# Nanobody mutations against a polyhydroxyalkanoic acid system protein

A phenylalanine on a helix is the landmark of this site, with a lysine three residues along and a second lysine–phenylalanine combination in a loop. The target is a polyhydroxyalkanoic acid system family protein from Bdellovibrionota, possibly a single domain of it, and the binder is a 125-residue nanobody. All structures and outcomes here are model predictions, not experimental results.

Target: MATYKRSIPIPGKTSAEIYDRISKAISKFQENDSGKFGKFDITTDAASKSVKLESSHVTADLQCMDGEVQLAGKLSFLASAFKSKIDSGINDWVAKAFQS

Starting nanobody: DVQLVESGGGLVQPGGSLRLSCAASGRTISNNVMGWFRQAPGKEREFVVAITDGVVARDAVSLEGRFTISRDNAKNTVYLQINSLRPEDTAVYYCASDNPNSWGLGVIPEGYDYWGQGTLVTVSS

Co-folded model of the target and the binder:
């Protein structure tokens, strides 16, 4: 398993605002695009402002903080070959989630 | 607006080798994730091998390294070399391409936007 970590700055927003946006973005992902990554088990915790996504090839933990999201994930050996594609996709997904 | 056409399938004996071709038209595929999948009767499509930015994703344990992907950008074509063929390799083999402007996981069929019609490989028993 390969480790994947990102700290994504989102200036000017509280952890609660970030969690709200992330939760909505995940709901849209589940409705529209989740098939492209397979079936995910998704667990949200509003009190801790965290989201966990689990599949056979990818796990990800998102922790919403004031002004940032911390992402910690693990990739299967096969999925690690697509790391640069995943990295670019996360950039695009975060940009869409926080567009004004 | 990418069309993929597989060729090179056929009847082969166990222990033989086969090279499948996937010719792309409509757009160049040099920047695409390209994958090979196969589907045996009564089974779901399963991942065989893929190539990205020159990085190959291959399940060497389950396929024992018998499957090799290559890309020829000048011919806009990808290849699948299959060695040491076994009866359980009998399947329809599909070539797939992503859209470079979208993202998905190239180890599952849902990560691809364009598919060929498939080419049948039969390994005699």

Numbering is sequential along each chain and follows no antibody scheme. At the start, binder V33 (CDR1), T52 and A57 (CDR2), and V107 (CDR3) surround the helical phenylalanine, target F82. Binder W103, L105 and I108, also in CDR3, meet the loop phenylalanine, target F37. Mutations are always in the binder, and each candidate is compared with the template, the best design so far.

## D53L/V55Y/P100N

This candidate ranks lower than the starting design. In CDR2, V55 rests on target A81 and D53 grazes target S84, while P100 in CDR3 has no steady partner. Tyrosine may be too bulky against A81, but the candidate has no reliable pose in which to check.

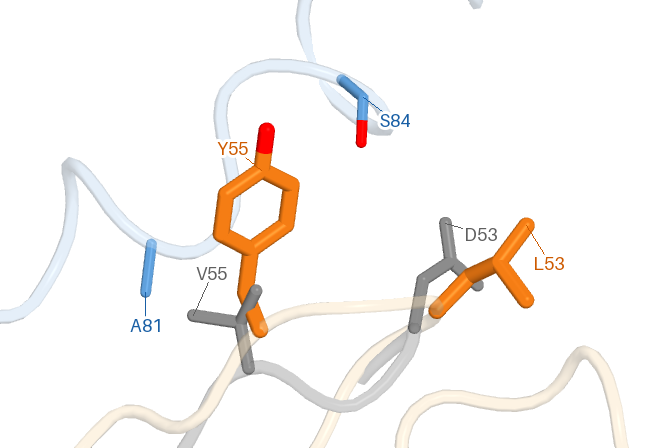
V55Y and D53L beside target A81 and S84, with old side chains gray, new ones orange and target residues blue. Here and below, any dashes link polar atoms that lie close in one sampled model; some don't hold up in repeat predictions, and the text doesn't count them.

## N99S/P100E/G106D

Binding is predicted to be much worse. Of these CDR3 positions, only G106 reaches the target, brushing F82. The new binding mode is uncertain, though aspartate there could crowd the loop and put a charge beside an aromatic ring.

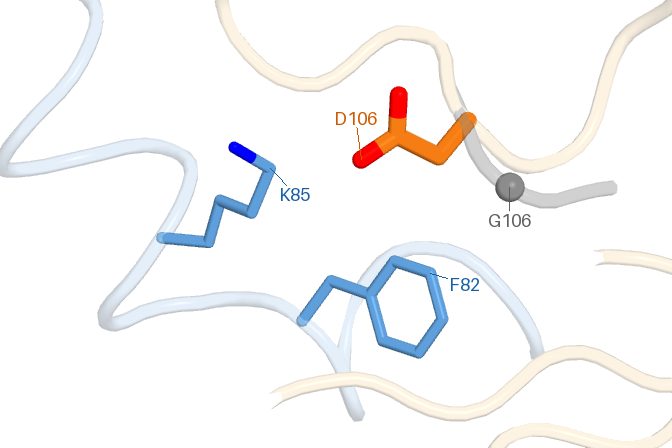
G106D with target F82 and K85.

## Y112F/D113Q

The pair is predicted to impair binding. In CDR3, Y112 only skims target F82, whereas D113 forms a salt bridge with target K36. Neutral glutamine cannot supply that charge pairing, a possible cost, but the model does not place this candidate with confidence.

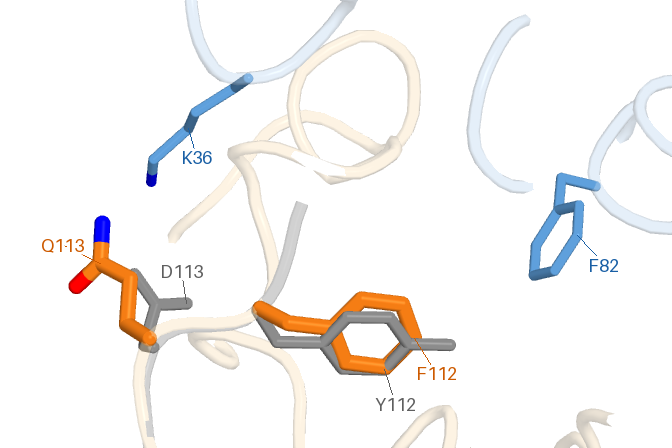
D113Q and Y112F near target K36 and F82, overlaid on the template's pose.

## L105I/G106S/D113E

These mutations rank lower, and no dependable pose emerges. Template L105 lies against target F37, H57 and A79, and its backbone hydrogen-bonds to that of target K36. Isoleucine branches closer to the backbone and serine restricts it more than glycine, so either could distort the loop. Glutamate keeps the charge of D113 but changes its reach.

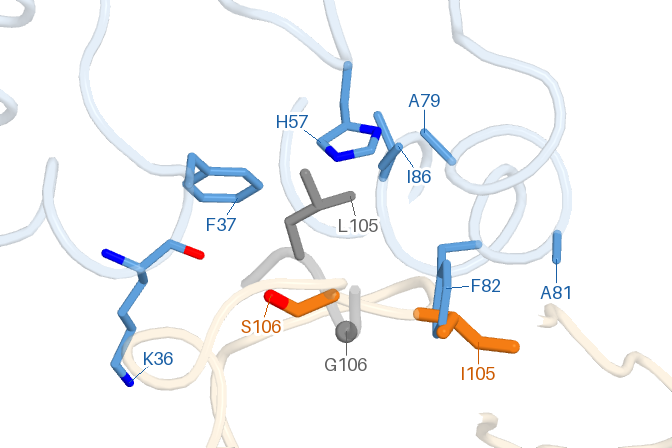
L105I and G106S overlaid on the template's pose, with target K36, F37, H57, A79 and F82.

## A57I/D98P

This candidate is predicted to bind far worse. A57 sits against target F82, and D98 in CDR3 lightly touches target K85. Isoleucine may overfill the space by the ring, while proline removes a charge and constrains the backbone. With the pose unresolved, both remain conjectures.

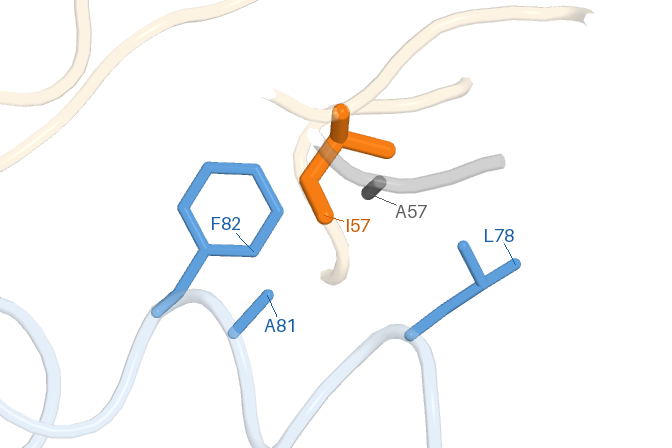
A57I with target L78, A81 and F82.

## V33I/I108Y/G111A

The combination is predicted to improve binding and becomes the template. I33 keeps valine's contact with target F82 and extends to target K85. Where I108 met only target F37, Y108 also covers G38 and H57 and hydrogen-bonds to S56. A111, like glycine, just brushes target K36.

Binder framework residue F47 loses target L78, and V107 loses F82. The wider reach of the isoleucine and tyrosine plausibly outweighs this, although their contributions are not separated.

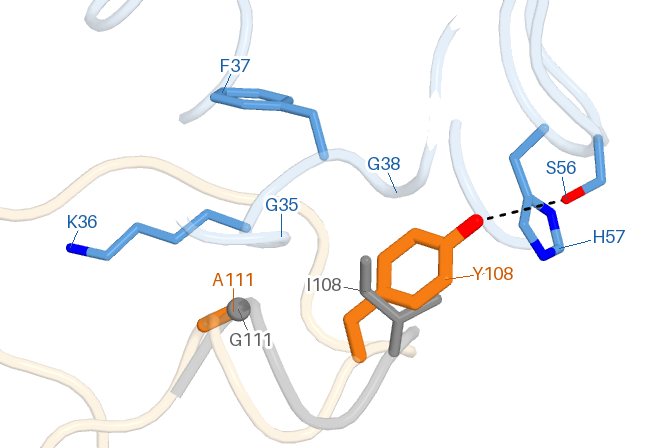
I108Y and G111A with target G35, K36, F37, G38, S56 and H57.

## L105A/G106L/E110L

This set ranks far lower. Template L105 now contacts target F37, A79, F82 and I86, a nonpolar pocket that alanine would probably leave underfilled. G106L adds bulk beside F82, and E110L removes a CDR3 acid lying against target G35. The candidate's own contacts cannot be read reliably.

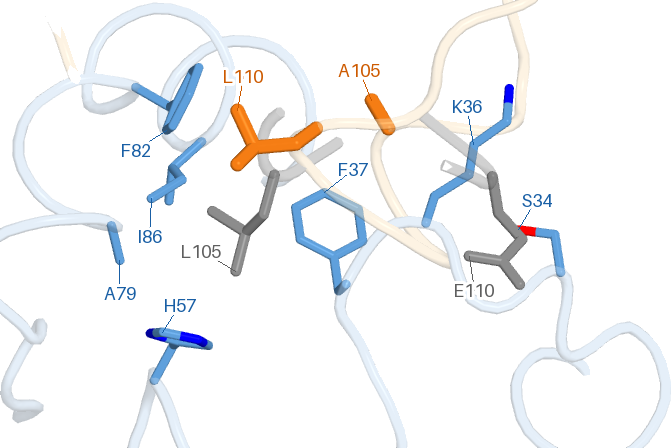
L105A and E110L overlaid on the template's pose, with target K36, F37, A79, F82 and I86.

## P100S/V107I

Binding is predicted to improve, and both mutations are carried forward. I107 retains valine's contacts with target H57 and L78 and reaches F82 as well. Binder W103 gains target I90, and L105 gains target V58.

S100 only grazes target K85, losing the backbone hydrogen bond that P100 makes in the template, and the Y108 bond to target S56 also goes. Fuller nonpolar packing may be what compensates.

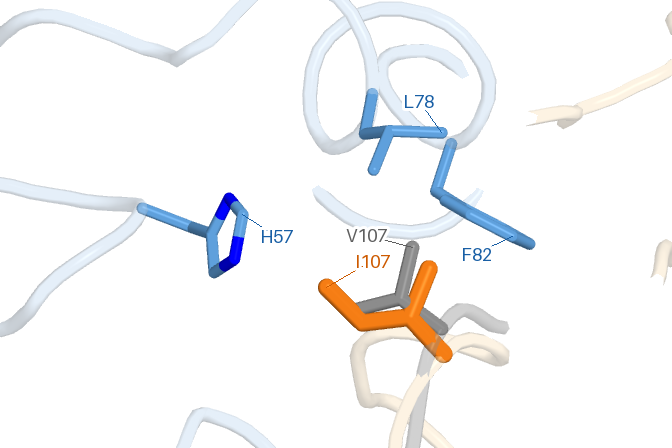
V107I with target H57, L78 and F82.

## T52L

This single mutation ranks higher and joins the template. Threonine contacts target F82, whereas leucine spans F82 and K85, and binder N99 gains a backbone hydrogen bond to K85. A longer nonpolar side chain seems to suit the surface formed by the ring and the lysine's hydrocarbon stem.

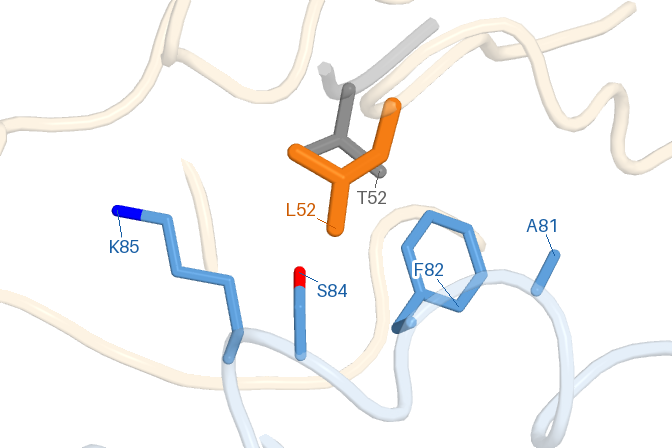
T52L with target A81, F82, S84 and K85.

## G104E/G106E/I107V

The candidate is predicted to bind much worse and has no trustworthy pose. Template G104 lies close to target K36, F37 and F82, and G106 borders F82. Glutamates here would probably crowd charge against aromatic rings. I107V also shortens a side chain that bridges target H57 and F82.

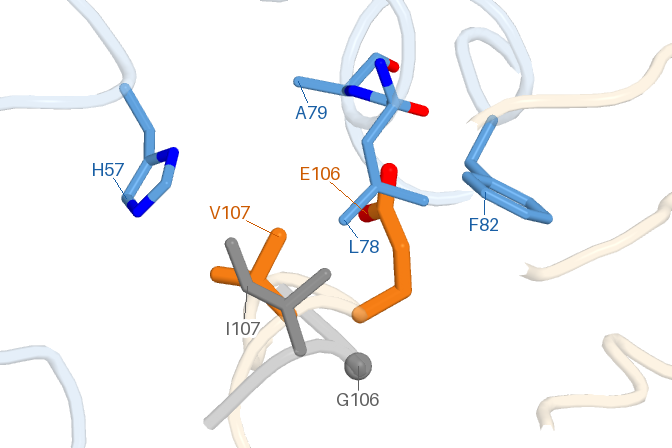
I107V and G106E with target H57, L78, A79 and F82.

## A50D/G104Y

Together these are predicted to impair binding severely. A50 in CDR2 lies against target F82, where aspartate would risk burying a charge. Tyrosine at 104 needs room that the glycine's surroundings may lack. Either could matter, and the placement is too uncertain to say which.

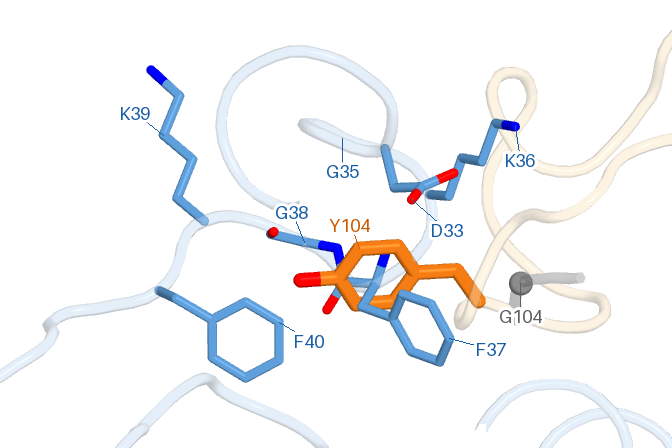
G104Y overlaid on the template's pose, with target D33 and G35 through F40.

## L52F/L105D/Y108L

This candidate ranks far lower. F52 keeps leucine's contacts with target F82 and K85. D105 preserves the backbone bond to target K36 and the F37 contact, and adds packing and a hydrogen bond with H57, but gives up V58, A79 and F82. L108 loses target G38.

Elsewhere, binder W103 gains target I86 and D113 pairs with K36, while binder D53, S102 and E110 lose interactions with target S84, K85 and G35, respectively. A charge in leucine's nonpolar pocket is a likely liability, though it is not tested alone.

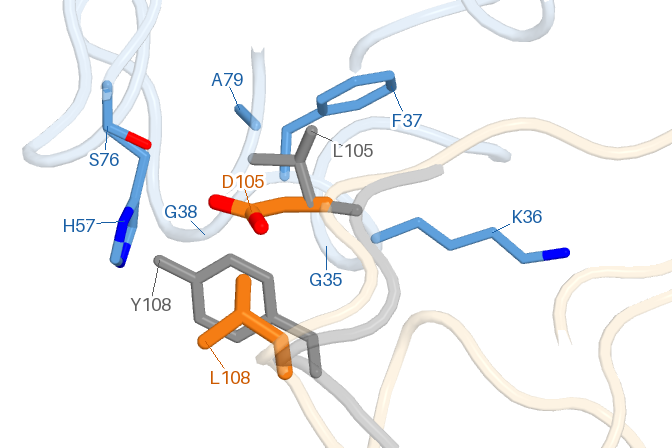
L105D and Y108L with target K36, F37, G38, H57 and A79.

## N31I/R58K

Predicted binding is essentially unchanged, so the template stays. Position 31 in CDR1 only skims target K85 before and after, as does position 58 in CDR2 with target L78. Binder S100 gains a backbone hydrogen bond to K85 without evident benefit. Both mutated positions appear peripheral.

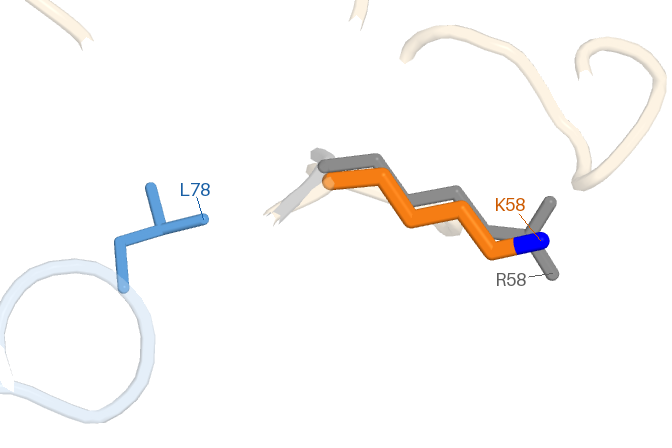
R58K beside target L78.

## D53N

The candidate ranks about level with the template and is not adopted. D53 hydrogen-bonds to target S84, while asparagine makes only slight contact. Neither that bond nor the charge seems to contribute much, perhaps because water serves as a partner just as well.

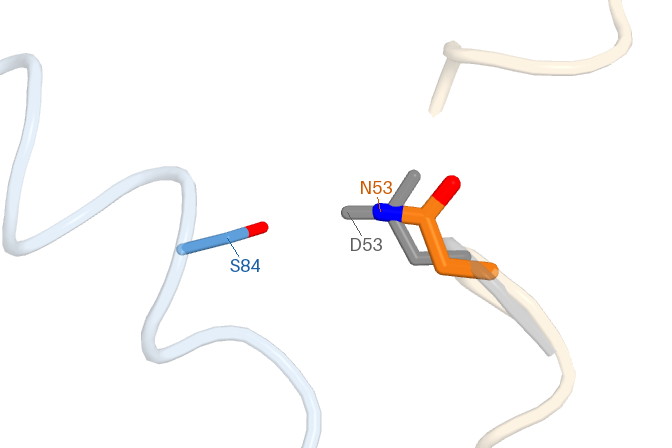
D53N beside target S84.

## A50W/W103H

A large loss of binding is predicted, with no settled pose. Template W103 spans target F29, F37, G89 and I90, a broad nonpolar patch that the smaller, more polar histidine would cover poorly. Tryptophan at 50 may have the opposite problem, too much bulk against target F82.

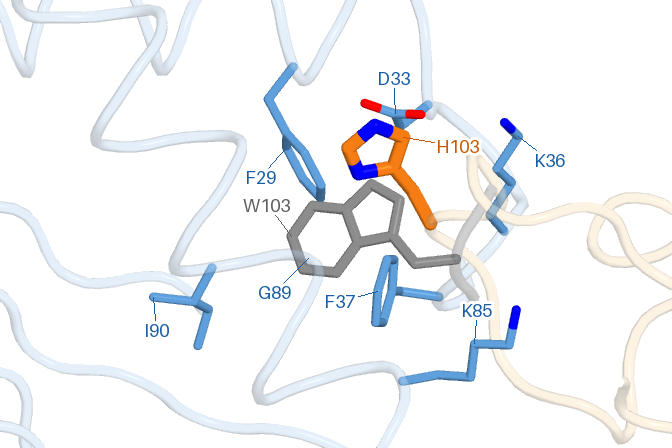
W103H overlaid on the template's pose, with target F29, F37, G89 and I90.

## A50P/L52T

The pair ranks much lower. P50 still meets target F82. T52 keeps F82 and hydrogen-bonds to the backbone of target A81, but no longer reaches K85. Binder A57 loses F82, and N99 and S102 lose backbone bonds to K85, although S100 gains one. Undoing T52L probably costs something, and proline may also disturb the local backbone.

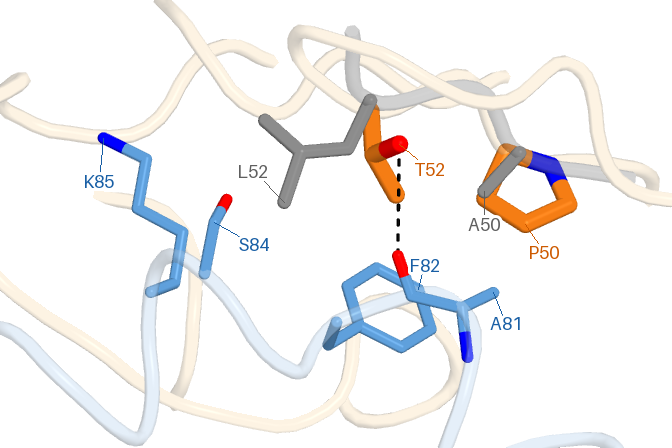
L52T and A50P with target A81, F82, S84 and K85.

## D98Q/W103F

This candidate is predicted to bind far worse. Template D98 now forms a salt bridge with target K85, which glutamine merely brushes. F103 keeps target F29, F37 and G89 but falls short of I90.

Binder L52 loses target F82, L105 loses V58 and D53 loses its S84 bond, while F47 regains L78 and S100 bonds to K85. Both the missing charge and the smaller ring could contribute.

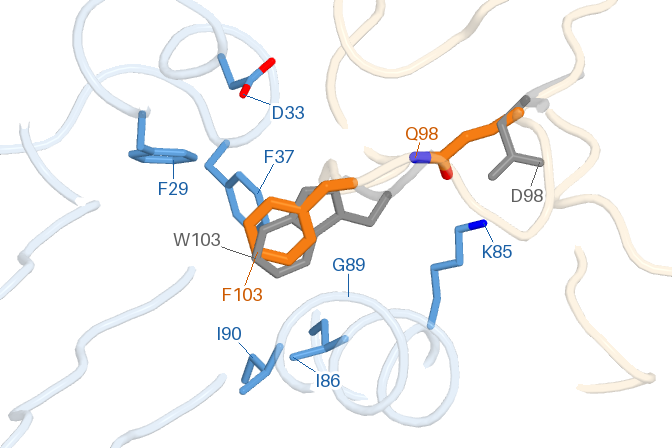
W103F and D98Q with target F29, F37, K85, G89 and I90.

## G104K/A111G

These mutations are predicted to impair binding sharply. K104 presses against target K36, which glycine only grazed, and position 111 stays in slight contact with it. Binder N99 and S102 lose their backbone bonds to target K85. Like charges may repel, but glutamate and tyrosine at 104 also appear in much lower-ranked candidates, suggesting a broader need for glycine's size or flexibility.

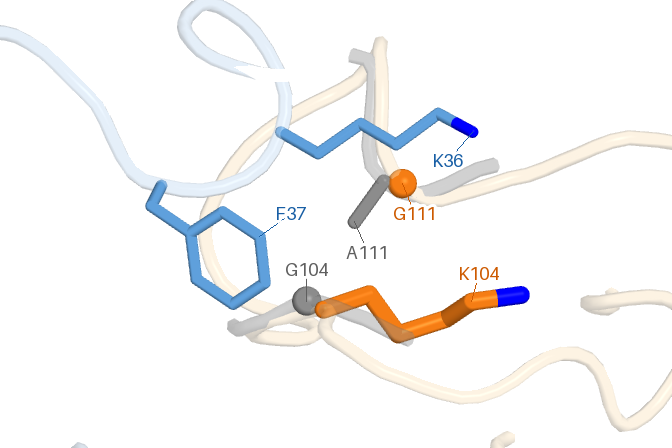
G104K and A111G with target K36 and F37.

## The resulting design

The best design carries V33I/T52L/P100S/V107I/I108Y/G111A. It ranks far higher than the start, and its predicted interface is confident.

Final nanobody: DVQLVESGGGLVQPGGSLRLSCAASGRTISNNIMGWFRQAPGKEREFVVAILDGVVARDAVSLEGRFTISRDNAKNTVYLQINSLRPEDTAVYYCASDNSNSWGLGIYPEAYDYWGQGTLVTVSS

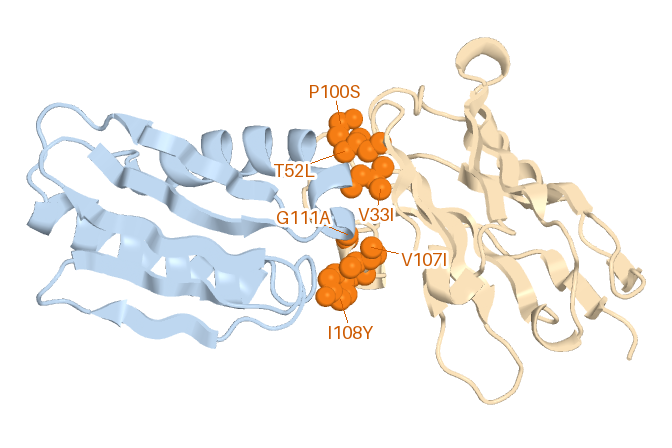
The final complex, with the target pale blue, the binder pale orange and side chains that differ from the start as orange spheres.

## What this target wants

The predictions favor a nonpolar enclosure around target F82, with binder I33, L52, L105 and I107 supplying reach and A50 and A57 staying small. I33 and L52 also cover target K85, and leucine over threonine at 52 is the one gain isolated by a single mutation. Around target F37, they favor large aromatics: W103 extending to F29, G89 and I90, and Y108 to G38 and H57. L105 links the two phenylalanines.

The favored polar contacts center on the target lysines. K85 takes a salt bridge from binder D98 and backbone bonds from N99 and S102, while K36 pairs backbone to backbone with L105. Binder positions 31, 53 and 58 tolerate N31I, D53N and R58K.

The predictions argue against replacing the binder glycines at 104 and 106, shrinking W103 or L105, adding bulk at 50 or 57, and putting charge against the phenylalanines. These cautions come from combined mutations, often without a reliable pose, so each is an inference.